Scientist: What are the two sequences?

Colleague: The target is a DUF5753 domain-containing protein from Streptomycetaceae: MRHPEWFRDYARLELEAVELNFHSTLIIPGLLQTEDYARTIFTVRQPLLDVETIEQRVAARPARQEILTRWPSPMVSAVPEESVLRRLVGGPAVQRGQLEQLLRLGRLRSTSIQVLPLDCEGHAGREGPFVLLVPKGRAQVAHVEVQSLSRLITDSNEVRVIAAR

The starting design is a 67-residue minibinder: MSDAFLLDIEIDAEFLLELYADDDPDEEDYEFFEEYISEVRKNPKDWRRLHRRFLRRLRRRRRRRRR

Modelled complex:
């Protein structure tokens, strides 16, 4: 086994984070999703996954989401695009539940959720979604997905470029 | 990133929750939503008044479509 290394293990870094910033997302960030929304996303976006795998990933979300309400909690900022909020993922009932979840989470003192309007011209966020995180006692890192591949970025100059977006 | 156009999630979500209170919003419902959210962006401080007005018009319109 070559290794699972912590710097390429986003979920482990997420658990250690003191700051999390979700930018220009094309879906609701996984940390903020309801189970019904997540199930729909896995079903639609990854049609080759079998039902058992989808349910396992959905069942794992509550443990990840506990960081939002633990002590100390990370400072969380999310800026989904307006189109994401309008899209009927799983129909109106699932979307209503997801919107209600965002309202609840946005009331947390450590969490700020803002919306990027559809007509925001020339915005750097159009270069794709990314996550910036600061693990406790460590330098800021970035996580991006390019063509369905995850990449953790630890080079300080590359992180600065992404953060300046 | 300029933050000049960012809205708090509360604003967008409250309008969308009323839009999706009906299980099958039609094209006219979306046009109604667009009219009001566009006006909110011009004056976000007035969003609660605009939301109340949006809700009243949307509900009246939906009642007229029932058979």

Scientist: And the site?

Colleague: It combines target helices, carrying L85, L99, L103 and the charged E82, R86 and R96, with a strand and loop from I113 to P117. The binder's opening loop lies along that stretch, its first helix covers the leucines, and its second reaches E82 and R86. Residues numbered 79 and above are the target's. All structures and binding outcomes here come from computation, not measurement. Each round is compared with the parent, the best design so far.

Scientist: Would the binder be predicted to bind better or worse after E14F+D23K+P25V?

Colleague: Far worse, with no reliable pose. In the parent, first-helix E14 grazes target L103, loop residue P25 makes no lasting contact, and nearby D23 forms a salt bridge with target R96. Lysine there might repel the arginine, but the three substitutions can't be separated.

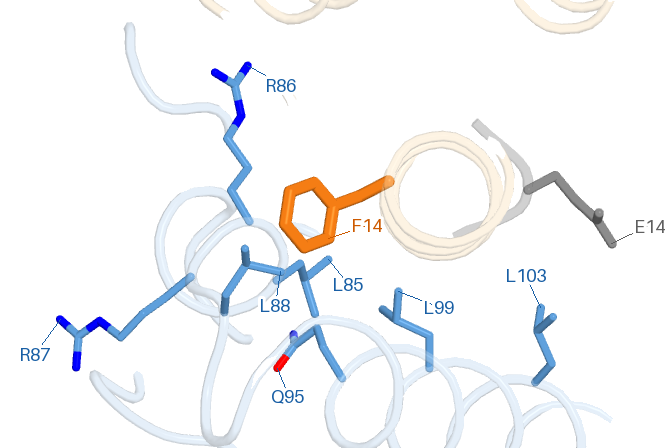
E14F overlaid on the parent's pose near target L99 and L103, with the old side chain gray, the new one orange and target residues blue. In every panel, a dashed line is a polar contact in that particular model; the description keeps to bonds found in a majority of the models.

Scientist: Is the S2Y+D23W+E34Q variant predicted to bind more strongly?

Colleague: No, far more weakly, and the model can't place it with confidence. S2, in the opening loop, has no regular partner. The other substitutions remove the acids that pair D23 with target R96 and second-helix E34 with target R86, which may contribute.

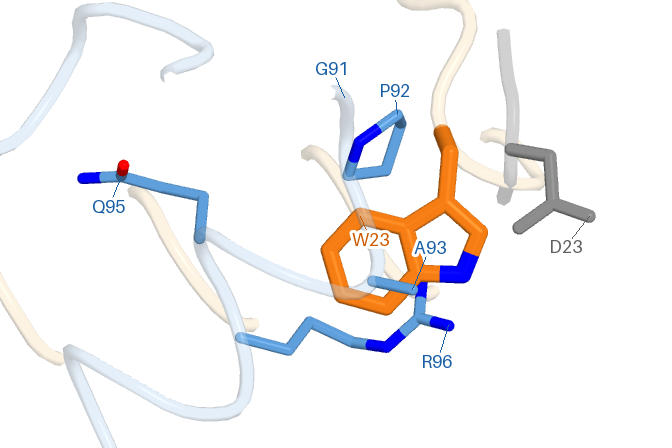
D23W overlaid on the parent's pose beside target P92, Q95 and R96.

Scientist: Is predicted binding enhanced by E34R?

Colleague: Yes, greatly, and this becomes the parent. The salt bridge with target R86 gives way to two neighboring positive charges, so the local contact doesn't explain it. The interface shifts elsewhere: binder A13 gains target L99, E14 gains L103, and Y20 adds a hydrogen bond to the L85 backbone, while R41 loses its bridge to E82. Perhaps the first helix seats better.

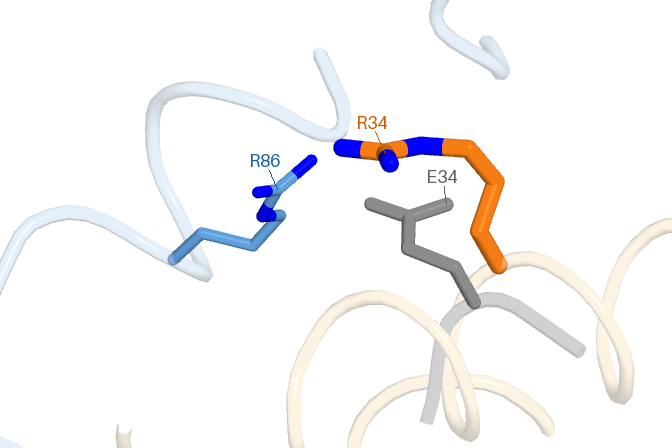
E34R next to target R86.

Scientist: How does predicted binding shift, if at all, with L17I?

Colleague: Sharply downward. Isoleucine keeps this first-helix position's contacts with target R96, L99 and E100 and adds L103. However, binder D12 and Y20 lose their contacts with L85, and R41 loses its salt bridge with D119. The branched side chain may nudge the helix in this parent, offsetting the local gain.

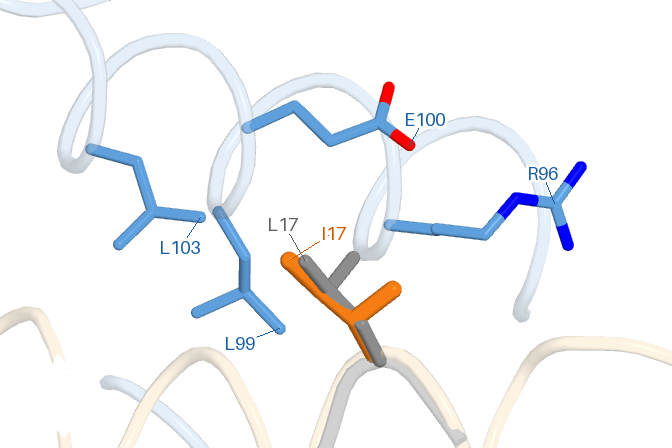
L17I among target R96, L99, E100 and L103.

Scientist: Is Y20N+R41W neutral as far as predicted binding goes?

Colleague: No, it's very detrimental, and no dependable complex emerges. Y20, on the first helix, rests against target L88, Q95, R96 and L99, a surface asparagine is probably too small to cover. Tryptophan can't reproduce the bridge from second-helix R41 to target D119. Either could matter.

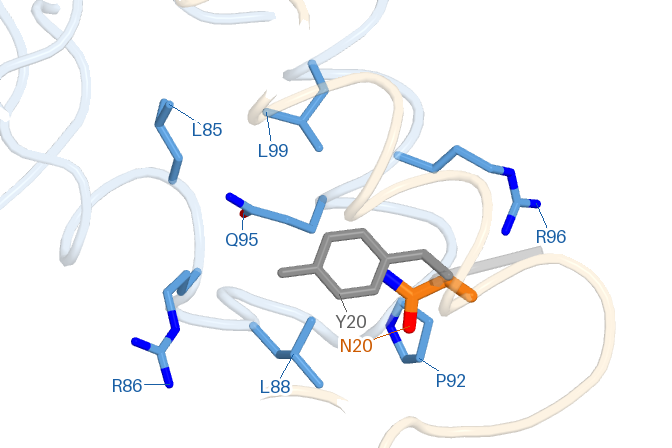
Y20N overlaid on the parent's pose among target L88, Q95, R96 and L99.

Scientist: Classify the predicted effect of D23P+I37L+R67Q on affinity: enhancing, neutral or detrimental?

Colleague: Neutral, so the parent stays. D23 has no lasting contact in this parent, and proline only brushes target P92. On the second helix, leucine 37 meets target E82 more fully than isoleucine, while the binder's last residue stays free. Binder Y20 and Y30 each lose a hydrogen bond without apparent net cost.

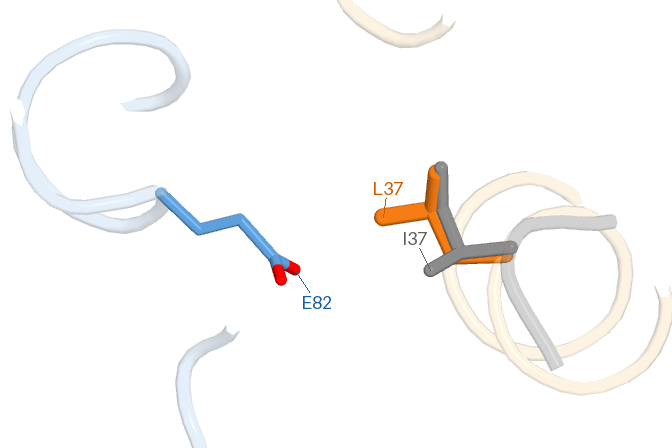
I37L beside target E82.

Scientist: Would we expect better or worse binding after D8I+D12R+L17E?

Colleague: Much worse, without a trustworthy pose. Loop residue D8 only skims target I113 and Q114. First-helix D12 lies against L85 and V115 near E82, where arginine offers a complementary charge but considerable bulk. Glutamate at 17 would put an acid against L99 and E100, a plausible but unisolated cause.

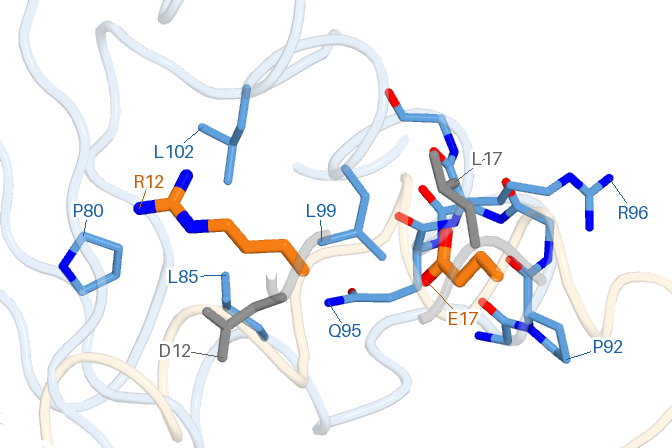
D12R and L17E overlaid on the parent's pose near target L85, R96 and L99.

Scientist: Is F5K+L16W+L17M predicted to bind more strongly?

Colleague: No, much more weakly, and its placement is uncertain. In the parent, loop residue F5 touches target C120, first-helix L16 sits against L85 and R86, and L17 against L99. Tryptophan could crowd that helix face, though any of the three may be responsible.

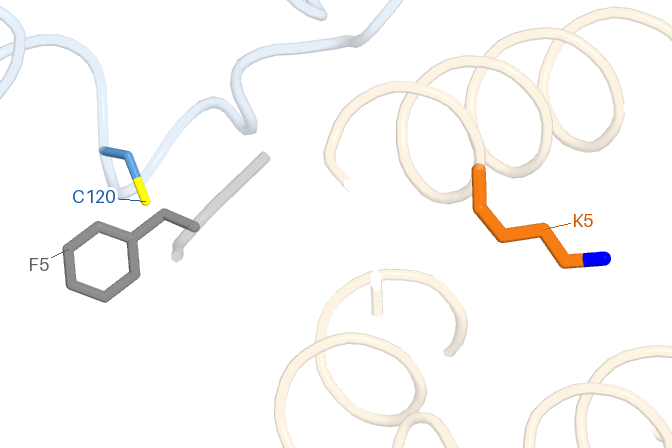
F5K overlaid on the parent's pose beside target C120.

Scientist: Does E10L enhance predicted binding?

Colleague: No, it's greatly diminished, with no convincing pose. E10, early in the first helix, hardly reaches target L103. Leucine would seem a natural partner for that residue, so the contacts leave this loss unexplained.

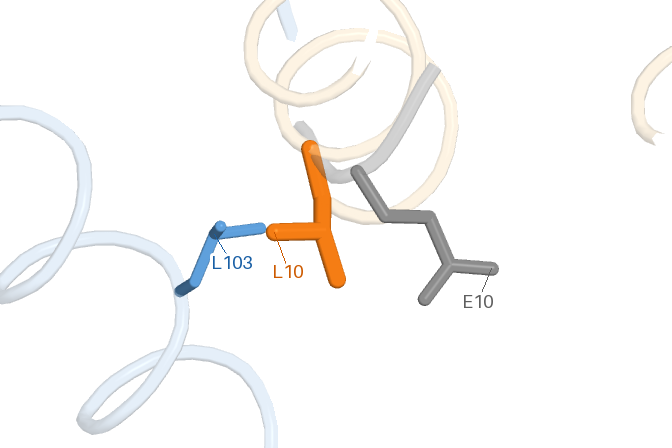
E10L overlaid on the parent's pose near target L103.

Scientist: How does computed binding shift with L7V+D8N+Y20F?

Colleague: It doesn't appreciably, and the parent stays. Valine 7 keeps the loop's backbone hydrogen bond to target V115, and its packing moves from P117 to V115. Position 8 remains marginal. Phenylalanine 20 loses tyrosine's hydrogen bonds but covers the same patch plus R86, suggesting the hydroxyl is dispensable.

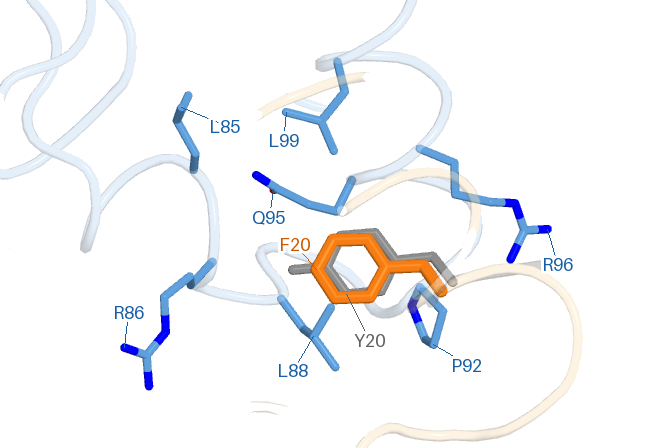
Y20F among target R86, L88, Q95, R96 and L99.

Scientist: Is L6Q predicted to be neutral?

Colleague: No, strongly detrimental. In the opening loop, L6 lies against target V79, Q114 and L116. Glutamine retains only Q114, and a new salt bridge from binder R34 to target E82 doesn't compensate. A polar amide may be poorly suited to this largely hydrophobic spot.

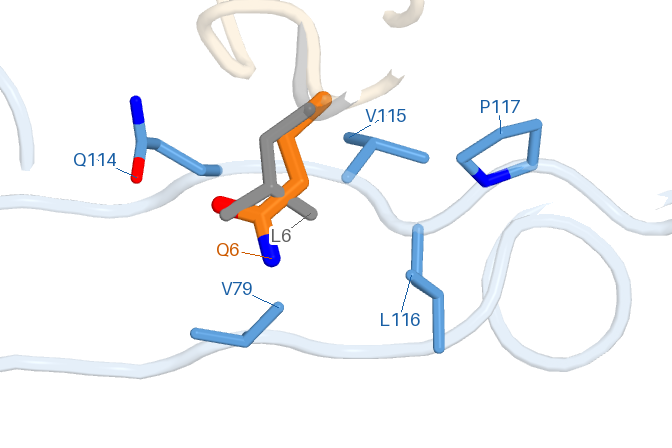
L6Q near target V79, Q114 and L116.

Scientist: Classify the predicted effect of Y20I: enhancing, neutral or detrimental?

Colleague: Detrimental, by a wide margin. Isoleucine still touches target Q95 and R96, but gives up L88, L99 and the hydrogen bonds to L85 and R86. Binder D12, A13 and E14 lose contacts too. Since phenylalanine is tolerated, the ring's reach probably matters more than hydrophobicity alone.

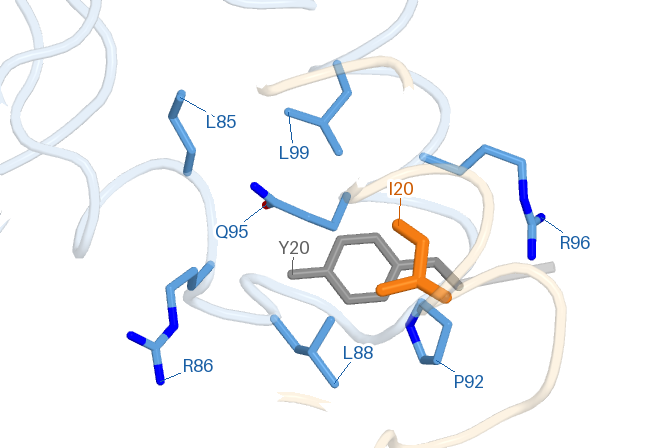
Y20I among target L88, Q95, R96 and L99.

Scientist: Would modelled binding be better or worse after A13V+Y30V?

Colleague: Far worse, and no pose is reliable. First-helix A13 nestles against target L99 and L103, where valine may not fit. Second-helix Y30 leans on target R86 and hydrogen-bonds to its backbone, which valine's side chain cannot do. The two effects are confounded.

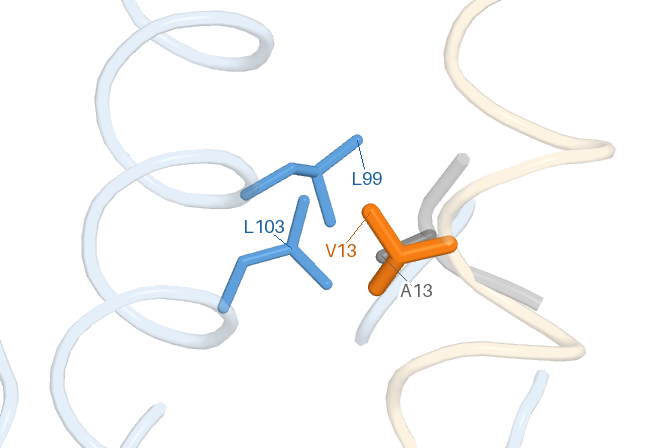
A13V overlaid on the parent's pose against target L99 and L103.

Scientist: Is the R41D variant predicted to bind more strongly?

Colleague: No, far more weakly, with no credible placement. Binder R41 rests on target P117 and forms a salt bridge with D119. Aspartate is shorter and would face that acid with a like charge, so a long, positive side chain probably suits this position.

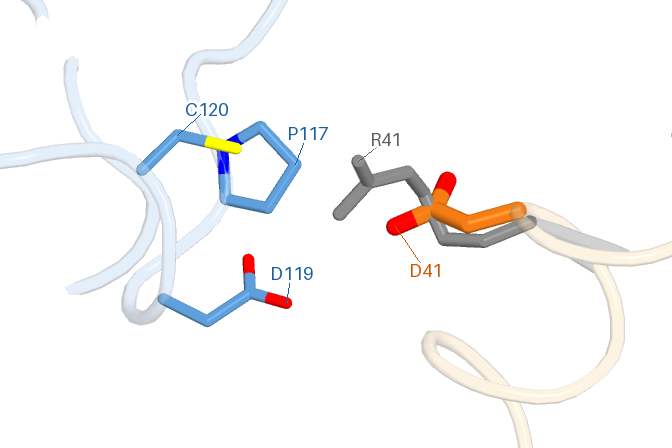
R41D overlaid on the parent's pose near target P117 and D119.

Scientist: Is expected binding enhanced by L7F+Y20G?

Colleague: No, it's severely diminished, and the pose is unresolved. L7 bonds to target V115 through its backbone and touches P117, where a ring might be cramped. Glycine removes the whole side chain at 20 and tends to loosen helices. That fits Y20I, although L7F may contribute.

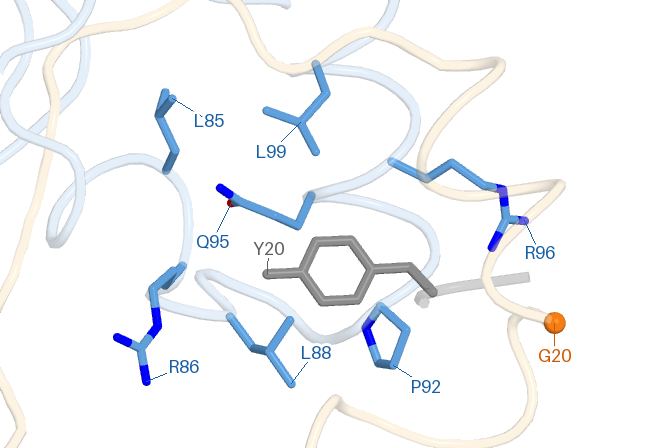
Y20G overlaid on the parent's pose near target L88, Q95, R96 and L99.

Scientist: How does predicted binding shift with F5Q+Y20F?

Colleague: Upward, and this is the new parent. Glutamine 5 touches target C120 as phenylalanine did. Phenylalanine 20 sheds the hydroxyl's hydrogen bonds and lies against target R86, L88, Q95, R96 and L99. Y20F also appeared in a neutral combination, so neither substitution can take the credit, and the contacts don't clearly explain the gain.

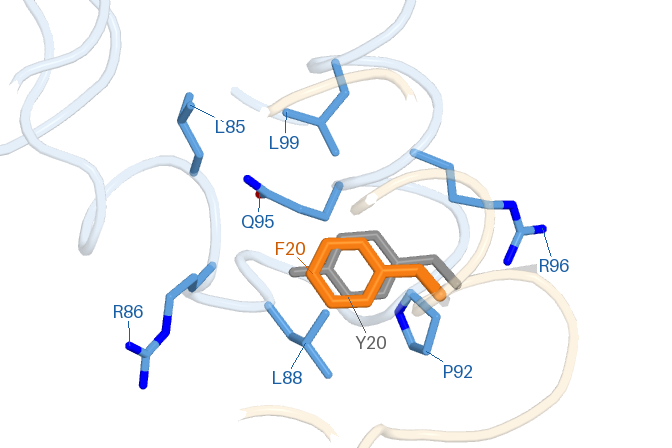
Y20F surrounded by target R86, L88, Q95, R96 and L99.

Scientist: Is D12L neutral for predicted binding?

Colleague: Yes, and it isn't kept. Leucine removes a negative charge near target E82 and packs against that residue while retaining L85 and V115. That looks favorable, yet easing the repulsion this way apparently isn't enough.

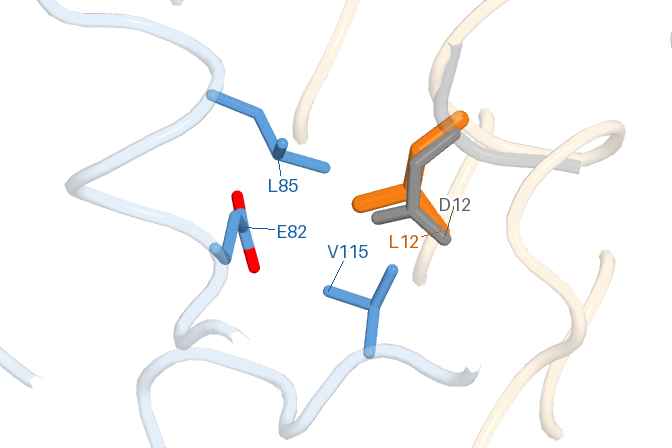
D12L beside target E82, L85 and V115.

Scientist: Classify the predicted effect of D12M+L17I+D24V: enhancing, neutral or detrimental?

Colleague: Enhancing, and it becomes the parent. Methionine 12 replaces the acid near target E82 and spans E82, L85, V115 and P117. Isoleucine 17 again adds L103, and loop residue 24, now valine, touches P92 as well as L88. Binder L16 also gains L99, and F20 gains P92. Broader hydrophobic packing may explain it. L17I alone was harmful in an earlier parent, so its effect may depend on its neighbors, or the other substitutions may outweigh it.

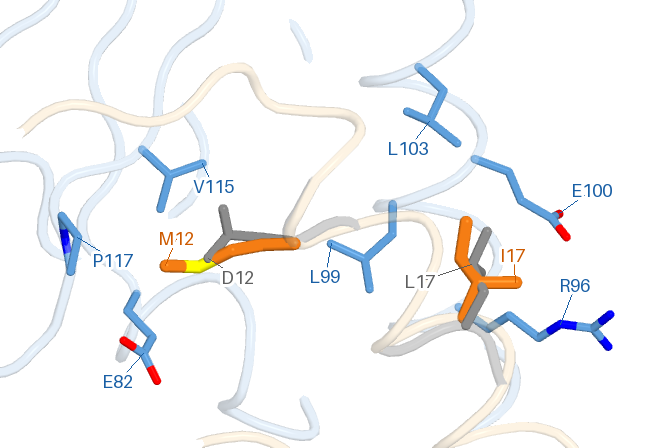
L17I and D12M with target E82, L99, L103, V115 and P117.

Scientist: Would predicted binding be better or worse after L6V?

Colleague: Neither, it should be similar, so the parent stays. Valine keeps target Q114 but loses V79 and L116, just as glutamine did. Those lost contacts alone therefore can't explain L6Q. Staying nonpolar may matter more, though the parents differ.

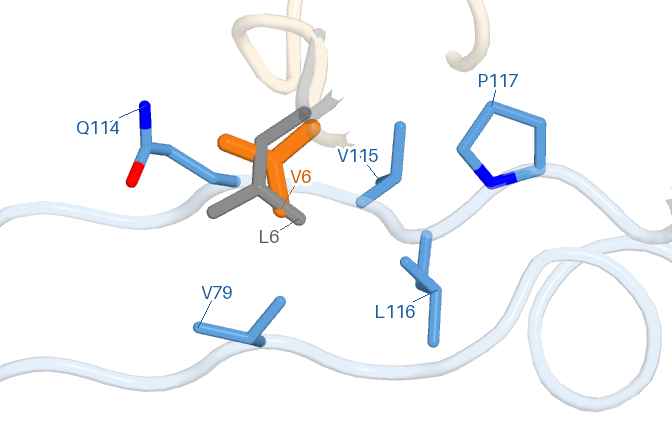
L6V near target V79, Q114 and L116.

Scientist: Which design is best overall?

Colleague: The one carrying F5Q+D12M+L17I+Y20F+D24V+E34R, which has a confident modelled interface and is predicted to bind far better than the start: MSDAQLLDIEIMAEFLIELFADDVPDEEDYEFFREYISEVRKNPKDWRRLHRRFLRRLRRRRRRRRR

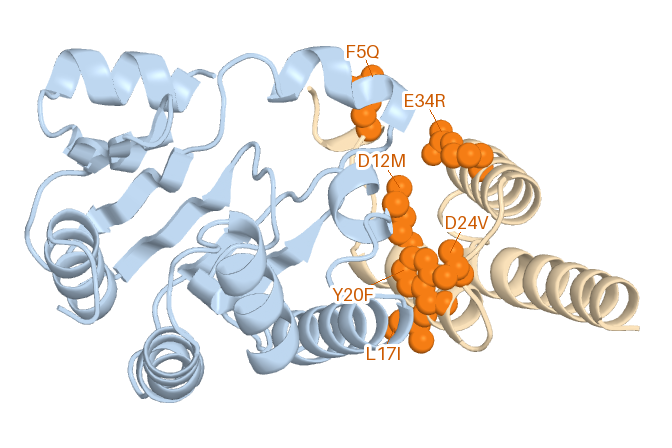
The final complex, with the target pale blue, the binder pale orange and side chains that differ from the start as orange spheres.

Scientist: What does this target want from a binder?

Colleague: The predictions favor a hydrophobic helix face over target L85, L99 and L103, formed by binder I9, M12, a small A13, L16 and I17, with an aromatic ring at 20 reaching L88 and R96. The opening loop keeps backbone hydrogen bonds from positions 7 and 9 to target V115 and I113, and seems to prefer a nonpolar residue at 6. On the second helix, the predictions favor arginines at 34 and 41: in the final model both pair with target D119, and R34 also with E82.

They argue against losing the ring at 20, an acid at 41, glutamine at 6 and leucine at 10. Extra bulk at 13 or 16 and charge at 17 are suspect, though seen only in combinations. And as L17I shows, an added contact needn't improve predicted binding, so each substitution has to be judged within the whole interface.